# Sequence changes in a minibinder against a cystatin domain-containing protein

The target is a cystatin domain-containing protein from *Stentor coeruleus*.

Target sequence: MKAGGFNAAQAATGEVQNIIEQVRNAVADQIGNVGEYRAHSFQRQVVAGTNYKVKVHIFGDQYIHIKVFVPLPYTQQPPQLSTCETGKTESDPIN

Starting minibinder, the first parent: SVRKGMRAFIAFVAKIIDDAESPEEFINDGYNFLTSLGKAISLEIYRGLKEAGLVDDFLKELRRMRKLAKKYGSKELEKEAEKMYNFIASQ

Modelled complex:
Amino acid sequence: MKAGGFNAAQAATGEVQNIIEQVRNAVADQIGNVGEYRAHSFQRQVVAGTNYKVKVHIFGDQYIHIKVFVPLPYTQQPPQLSTCETGKTESDPIN
Amino acid sequence: SVRKGMRAFIAFVAKIIDDAESPEEFINDGYNFLTSLGKAISLEIYRGLKEAGLVDDFLKELRRMRKLAKKYGSKELEKEAEKMYNFIASQ
């Protein structure tokens, strides 16, 4: 068995919203003021920490895809923004 | 503090077991967790657990993970959980 990838996509949870709030400023630094910033769906991958790929609703029918790394808790380090991709729709698959 | 960080780490491991939405999610998360650590991170975790007095707590979670992996028929996860258990216990 190859090392597992991301789990199947799931509807966003309050926990995921809390995680992306912690990188809101980093996202805004890259793409400007986002207005609405609501996690829509996500995939996660445990990897000595956790990678999240999150579809985020920002305005009207506009979405972004962000990747966020959450270090293992014993490190006591905050979530880190890895990538931010704009110009997405609700139906675009997360890469 | 070390103790706070290590309690949060134990809770993270417990959530892989307790909060999984399906057997498949549990197996994938558990396998990725165990196979992604490597020796250096595993030793760092051990040292923190020892300082915090939480080595046995982690071993207990690994045993829970191994038992659930066996119940769900994942020999791969069962093997990895046993390997980590034995590694930590031998330190």

The structures and outcomes below are all computed: a structure prediction model's interface score stands in for binding, and nothing here is measured.

## Met6Leu + Asp29Ala

This variant changes helix 1 at Met6 and helix 2 at Asp29. It is predicted to bind far more weakly, so the parent stays. In the parent, Met6 rests against target Tyr74, while Asp29 hydrogen-bonds to target Asn7, forms a salt bridge with target Arg44 and touches target Val46. The model gives no reliable placement for the variant, so its new contacts cannot be read. Alanine has no charge to offer Arg44, which may contribute, but the two replacements are not separated.

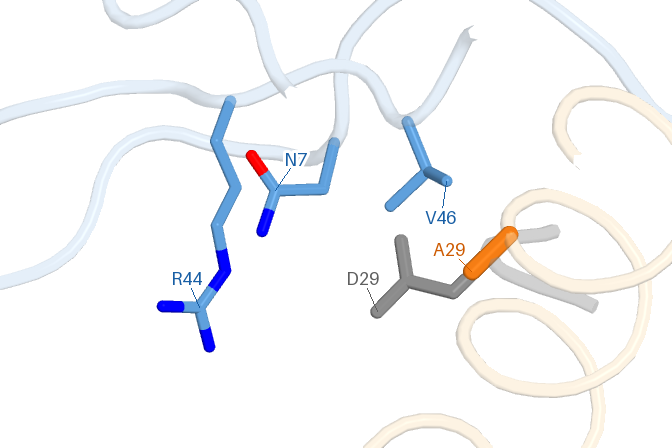
Asp29Ala in close-up, with the old side chain gray, the new one orange and target residues Asn7, Arg44 and Val46 blue. Here and below, any dashes link polar atoms that lie close in one sampled model; a bond that most other predictions lack is treated as absent in the text.

## Ile45Asp

This single replacement sits in helix 3. It is expected to hurt badly, and the parent is kept. Ile45 lies against target Tyr74 in the parent; with aspartate there, the model no longer settles on a trustworthy complex. A likely reason is that a small charged side chain is a poor substitute for a greasy one beside an aromatic ring.

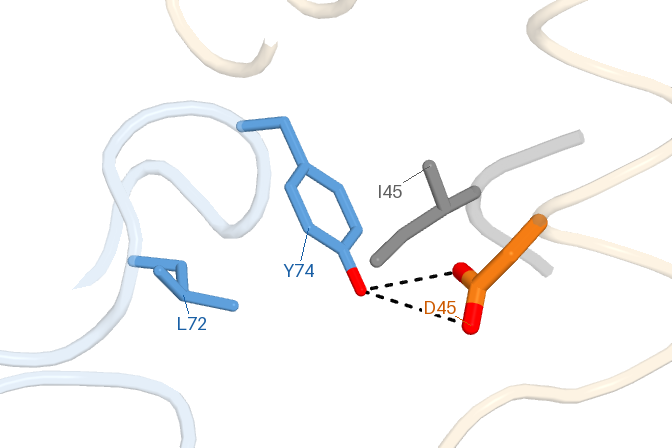
Ile45Asp in close-up, with target residues Leu72 and Tyr74.

## Glu25Asp + Tyr31Asn

Both replacements fall in helix 2. The calculation sees essentially no difference, and the parent remains in place. Glu25 hydrogen-bonds to target Gln10 and pairs with target Arg44; Asp25 instead rests on target Asn7. Tyr31 covers target Met1 and Ala3, a contact that Asn31 does not hold reliably. Leu37 also loses its touch on target Ala48. Meanwhile, binder Asn32 and Ser36 gain hydrogen bonds to the backbone of target Val46 and Val47. These gains may offset the losses, though the contacts cannot prove it.

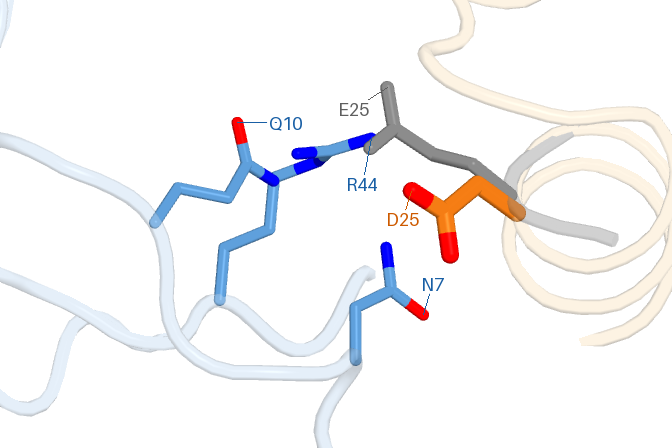
Glu25Asp in close-up, with target residues Asn7, Gln10 and Arg44.

## Ser36Tyr + Ile45Val

Here helix 2 receives a much larger side chain and helix 3 a slightly smaller one. The pair is disfavored by the calculation, and the parent carries on unchanged. Ser36 touches target Val47 and Ala48 and hydrogen-bonds to the backbone of Ala48. Tyr36 keeps the touch but loses the bond, and Leu37 lets go of Ala48. Val45 still meets target Tyr74. Asn32 gains contact with target Ala3 and a hydrogen bond to the backbone of Val46, yet the score falls. Tyrosine's bulk may fit poorly here, but Ile45Val could share the blame.

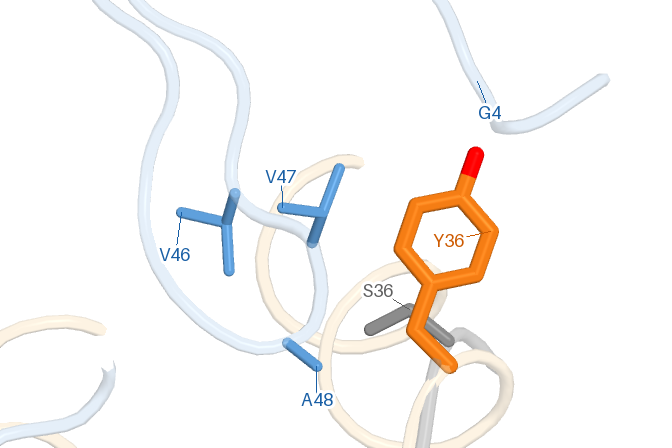
Ser36Tyr in close-up, with target residues Gly4, Val46, Val47 and Ala48.

## Phe12Gln

This replacement stands alone in helix 1. It is inferior by the score, and Phe12 stays in the parent. Phe12 lies over target Leu72 and Pro73, whereas Gln12 reaches only Pro73. Phe9 picks up contact with Leu72, evidently without making up the difference. The plain inference is that a polar side chain gives this nonpolar patch less than an aromatic ring does.

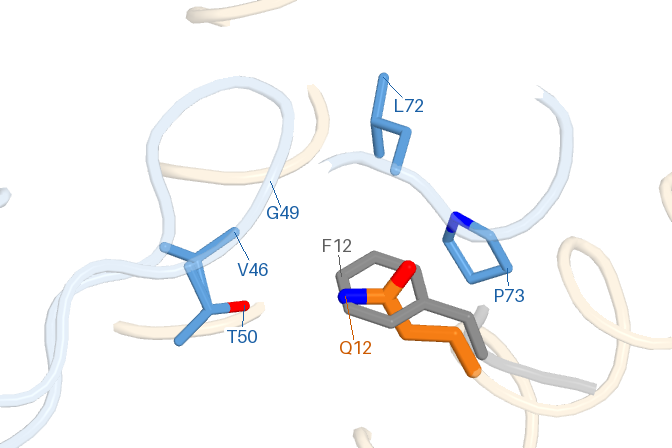
Phe12Gln in close-up, with target residues Val46, Gly49, Thr50, Leu72 and Pro73.

## Asn28Glu + Ile41Gly

One replacement is in helix 2, the other in helix 3. Together they bring a large predicted loss, and neither enters the parent. Asn28 hydrogen-bonds to target Asn7 and to the backbone of target Gly5; Ile41 makes only marginal contact with target Ala48 and Tyr74. The variant's modelled complex is too uncertain to show what replaces them. Glutamate brings a charge and glycine removes a whole side chain, so either could matter.

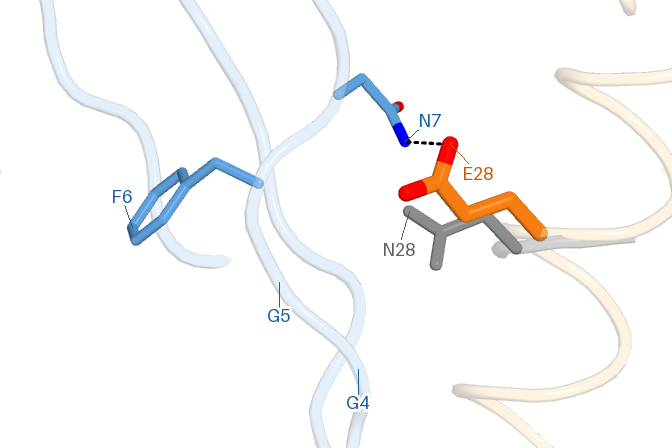
Asn28Glu in close-up, with target residues Gly4, Gly5, Phe6 and Asn7.

## Tyr31Ser + Ile41Tyr

Helix 2 loses an aromatic side chain and helix 3 gains one. This variant is predicted to bind more weakly, leaving the parent as it was. Tyr31 covers target Met1 and Ala3, and Ile41 lies at the edge of Ala48 and Tyr74. No dependable arrangement emerges for the new residues. Serine is too small to cover what tyrosine covers, which may explain part of the loss; the effect of Tyr41 cannot be isolated.

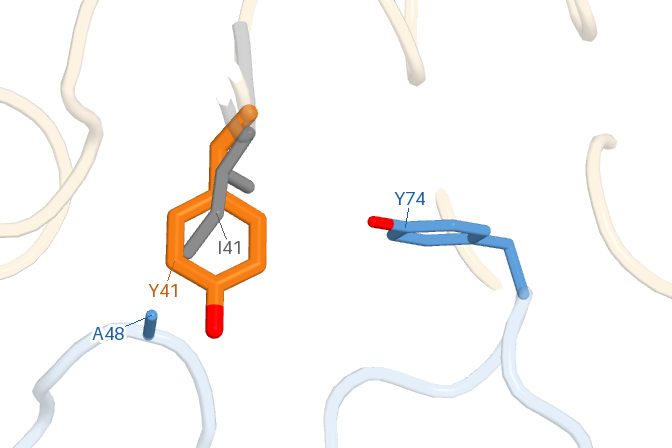
Ile41Tyr in close-up, with target residues Ala48 and Tyr74.

## Asp29His + Ser36Val

Both replacements are in helix 2. The variant is far inferior by the score and is set aside. Asp29 gives up its place beside target Asn7, Arg44 and Val46, and Ser36 its place at target Val47 and Ala48, with no convincing pose to show what follows. Histidine lacks aspartate's negative charge, and valine cannot make serine's side-chain hydrogen bond. Both are plausible causes, and they remain entangled.

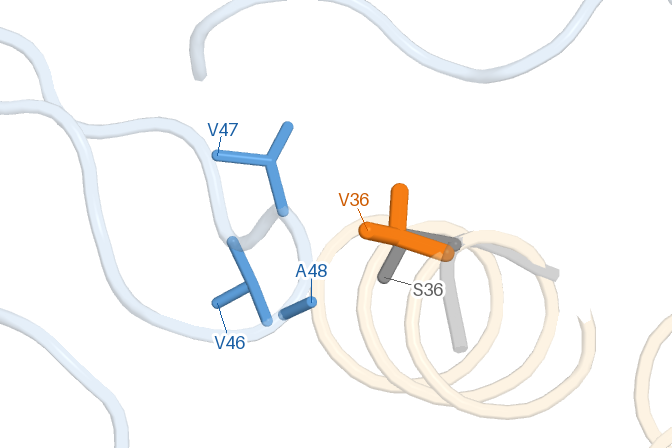
Ser36Val in close-up, the variant laid onto the earlier design's pose, with target residues Val46, Val47 and Ala48.

## Gly5Gln + Phe9Leu

Two positions in helix 1 change. The result is a predicted loss, so the parent keeps Gly5 and Phe9. Gln5 turns a marginal contact into a real one, touching target Tyr74 and Gln76 and hydrogen-bonding to the backbone of Tyr74. Leu9 still meets Tyr74, Phe12 reaches Val46 and Phe33 reaches Leu72. What disappears is the hydrogen bond from the backbone of binder Ser1 to target Gln76. Leucine also lacks phenylalanine's aromatic ring, but the contacts do not settle which change costs more.

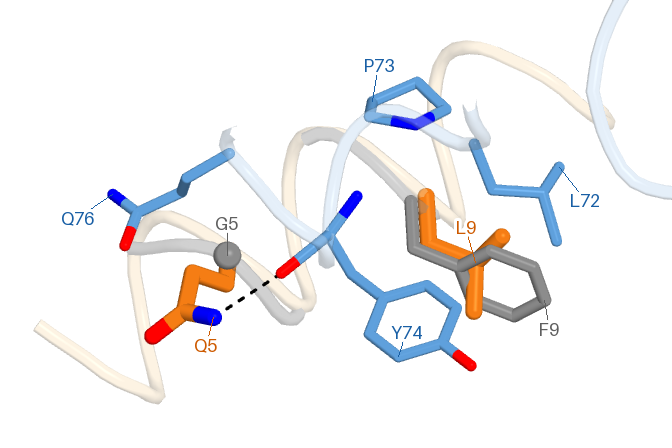
Gly5Gln and Phe9Leu in close-up, with target residues Leu72, Pro73, Tyr74 and Gln76.

## Gly5His + Gly38Asp

This variant changes helix 1 and the loop after helix 2. It is expected to hurt, and the parent does not change. His5 leans on target Gln76, while position 38 has no lasting contact with the target before or after. Ser36 gains a hydrogen bond to the backbone of target Val47, but the Ser1 backbone bond to Gln76 and Leu37's contact with Ala48 are lost. A side chain at position 5 may disturb the nearby chain end, though Gly38Asp could also contribute.

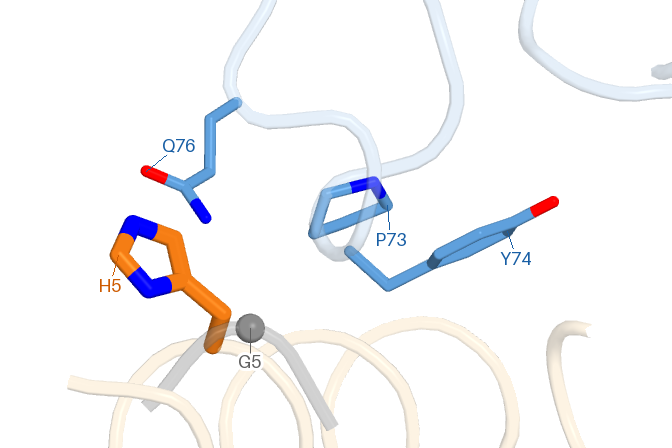
Gly5His in close-up, with target residues Pro73, Tyr74 and Gln76.

## Glu25Trp + Asp29Phe

Two acidic residues of helix 2 become aromatic. The calculation strongly disfavors the pair, and the parent retains both acids. Glu25 and Asp29 each form a salt bridge with target Arg44, and the variant yields no believable pose in their place. Removing both negative charges beside a positive one is a reasonable explanation, although the added bulk may matter too.

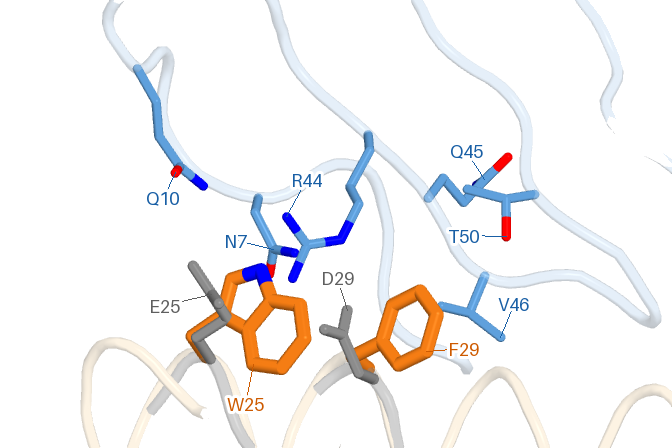
Asp29Phe and Glu25Trp in close-up, the variant laid onto the earlier design's pose, with target residues Asn7, Gln10, Arg44, Gln45, Val46 and Thr50.

## Phe9Ile + Asn28Ile

Isoleucine enters both helix 1 and helix 2. The variant is predicted to bind more weakly, and the parent stands. Ile9 moves from target Tyr74 to Leu72, and Ile28 only grazes Gly5 and Asn7, where Asn28 makes hydrogen bonds. Phe12 gains Val46 and Ile41 gains Tyr74, without rescuing the score. Isoleucine cannot make asparagine's side-chain hydrogen bonds, a possible cause alongside the loss of the ring at position 9.

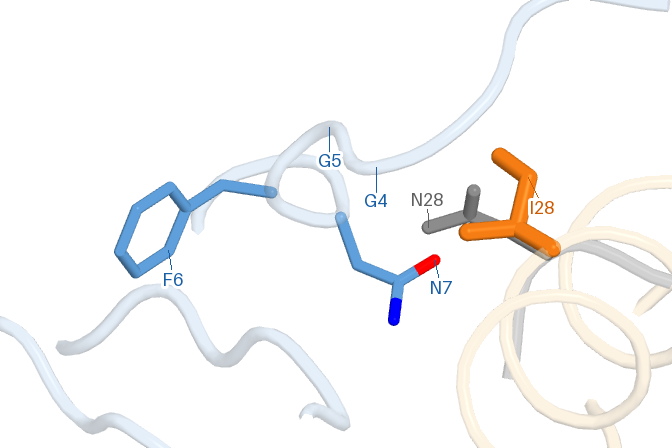
Asn28Ile in close-up, with target residues Gly4, Gly5, Phe6 and Asn7.

## Phe12Trp

This is a single replacement in helix 1. It is predicted to bind more tightly, and Trp12 enters the parent. Phe12 covers target Leu72 and Pro73; Trp12 holds both and adds Val46. The larger aromatic surface probably suits this nonpolar patch, and since nothing else changes, the gain belongs to this replacement.

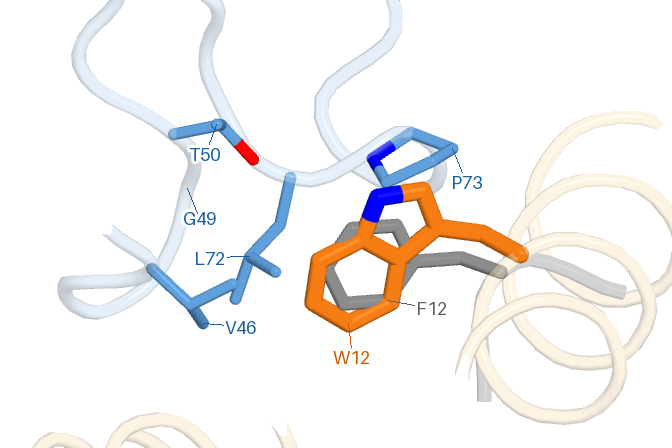
Phe12Trp in close-up, with target residues Val46, Gly49, Thr50, Leu72 and Pro73.

## Leu43Met

This replacement is in helix 3. The score barely registers it, and the parent keeps Leu43. Neither side chain has a lasting contact with the target, which fits a neutral result for an exchange of two nonpolar residues.

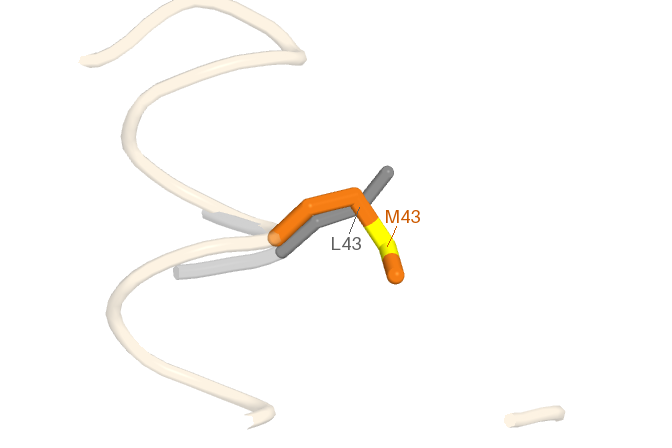
Leu43Met in close-up, with no target residue near enough to be drawn.

## Ile41Gln + Ala81Val

One replacement is in helix 3, the other in helix 5. The pair is favored by the calculation, and both join the parent. Gln41 hydrogen-bonds to target Tyr74, where Ile41 has only marginal contact; position 81 does not touch the target. Phe9 also reaches Leu72, and Trp12 reaches Gly49. In exchange, Glu25 loses its bond to Gln10, and Asn28 loses its bonds to Gly5 and Asn7. The new polar contact with Tyr74 may help, but Ala81Val is not ruled out as a contributor.

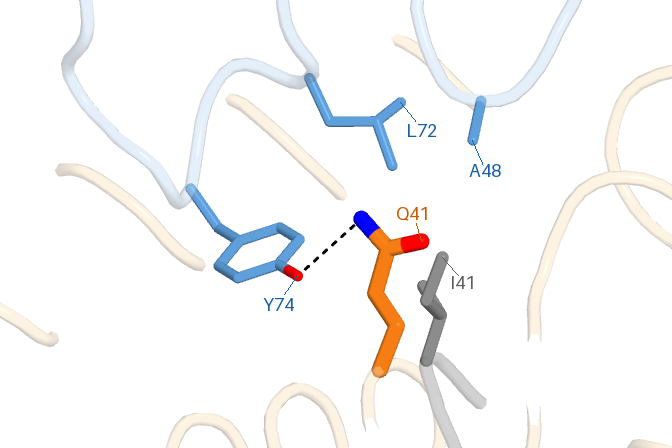
Ile41Gln in close-up, with target residues Ala48, Leu72 and Tyr74.

## Ser36Thr

This lone replacement is in helix 2. It is predicted to bind more weakly, so Ser36 stays in the parent. Thr36 hydrogen-bonds to the backbone of target Ala48 and still touches Val47, but no longer rests on Ala48 itself. Lys15 regains a salt bridge with target Glu15, and Asn28 regains its bonds to Gly5 and Asn7, while Trp12 loses Gly49. More polar contacts thus accompany a lower score. Threonine's extra bulk may be unwelcome, but the contacts alone do not explain the result.

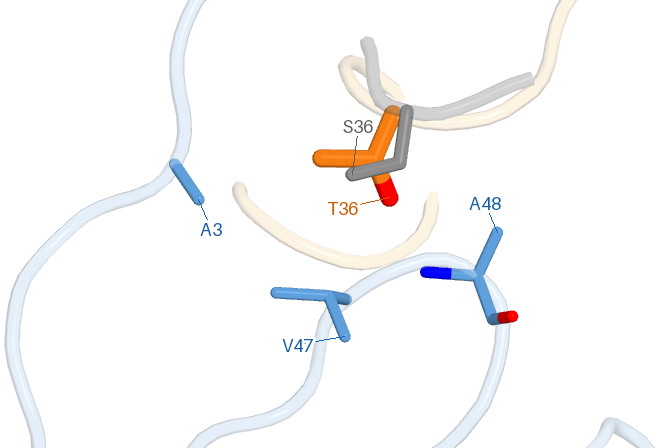
Ser36Thr in close-up, with target residues Ala3, Val47 and Ala48.

## Val55Ile + Met84His

These replacements lie in helices 4 and 5. Together they give a predicted gain, and the parent takes up both. None of the side chains, old or new, has a lasting contact with the target, so the interface offers no explanation. An indirect effect through the binder's own fold is possible but unproven.

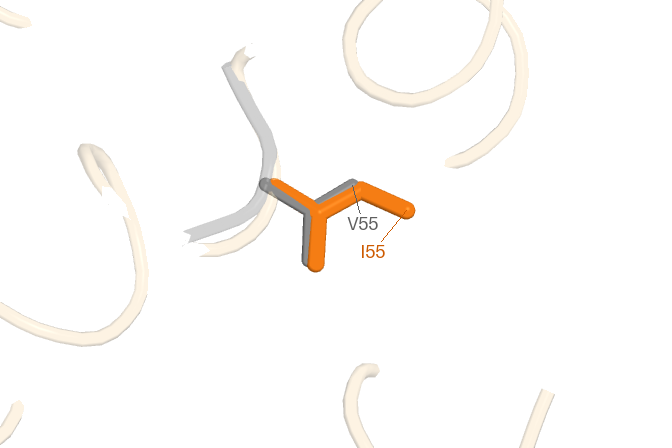
Val55Ile in close-up, with no target residue near enough to be drawn.

## Phe9Trp + Gln41Leu

Helix 1 receives a larger aromatic residue, and helix 3 trades a polar side chain for a nonpolar one. The variant is expected to be far weaker, and the parent is retained. Phe9 touches target Leu72, Pro73 and Tyr74, and Gln41 hydrogen-bonds to Tyr74. The variant has no pose firm enough to interpret. Leucine cannot form that side-chain hydrogen bond, and tryptophan may be too large at position 9; the two effects cannot be told apart.

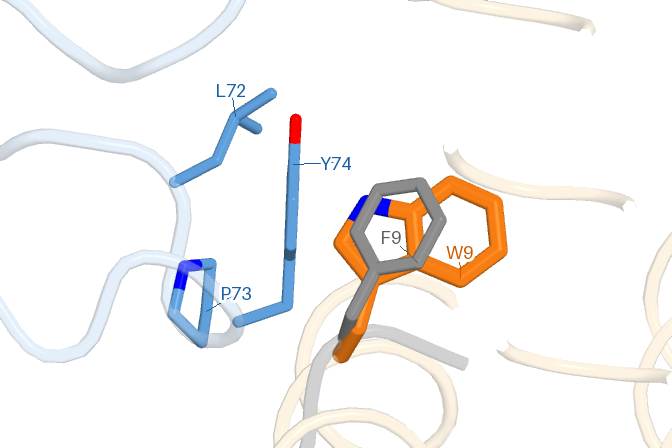
Phe9Trp in close-up, with target residues Leu72, Pro73 and Tyr74.

## The best design

The best design overall is the parent that remains, carrying Phe12Trp, Ile41Gln, Val55Ile, Ala81Val and Met84His. It is predicted to bind far more tightly than the starting design.

Final sequence: SVRKGMRAFIAWVAKIIDDAESPEEFINDGYNFLTSLGKAQSLEIYRGLKEAGLIDDFLKELRRMRKLAKKYGSKELEKEVEKHYNFIASQ

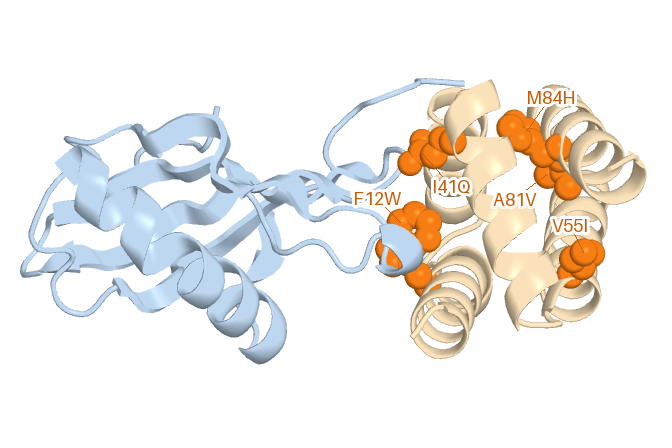
The whole final complex, with the target pale blue, the binder pale orange and the side chains that differ from the start shown as orange spheres.

## What this target wants from a binder

The predictions favor a broad aromatic side chain at position 12, over target Val46, Gly49, Leu72 and Pro73. This is the clearest lesson, because glutamine and tryptophan are each tested there alone: the first loses, the second gains.

Around target Tyr74, the predictions favor a nonpolar residue at position 45, where aspartate alone is very costly. Phenylalanine at position 9 outlasts leucine, isoleucine and tryptophan, though always in paired tests. Glutamine at position 41 appears in a winning pair and offers Tyr74 a hydrogen bond. Gly5 is best left alone, on similarly paired evidence.

Facing target Arg44, an acid at position 29 looks important: alanine, histidine and phenylalanine all accompany large losses, each with a partner change. Position 25 seems more tolerant, since aspartate appears in a neutral pair.

Against target Val47 and Ala48, keep the small serine at position 36. Threonine alone is worse, and tyrosine and valine appear in losing pairs.

Finally, avoid judging a design by its polar contacts alone. The bonds of Asn28 vanish in a better variant and return in a worse one, while changes far from the target can accompany a gain that the interface does not explain.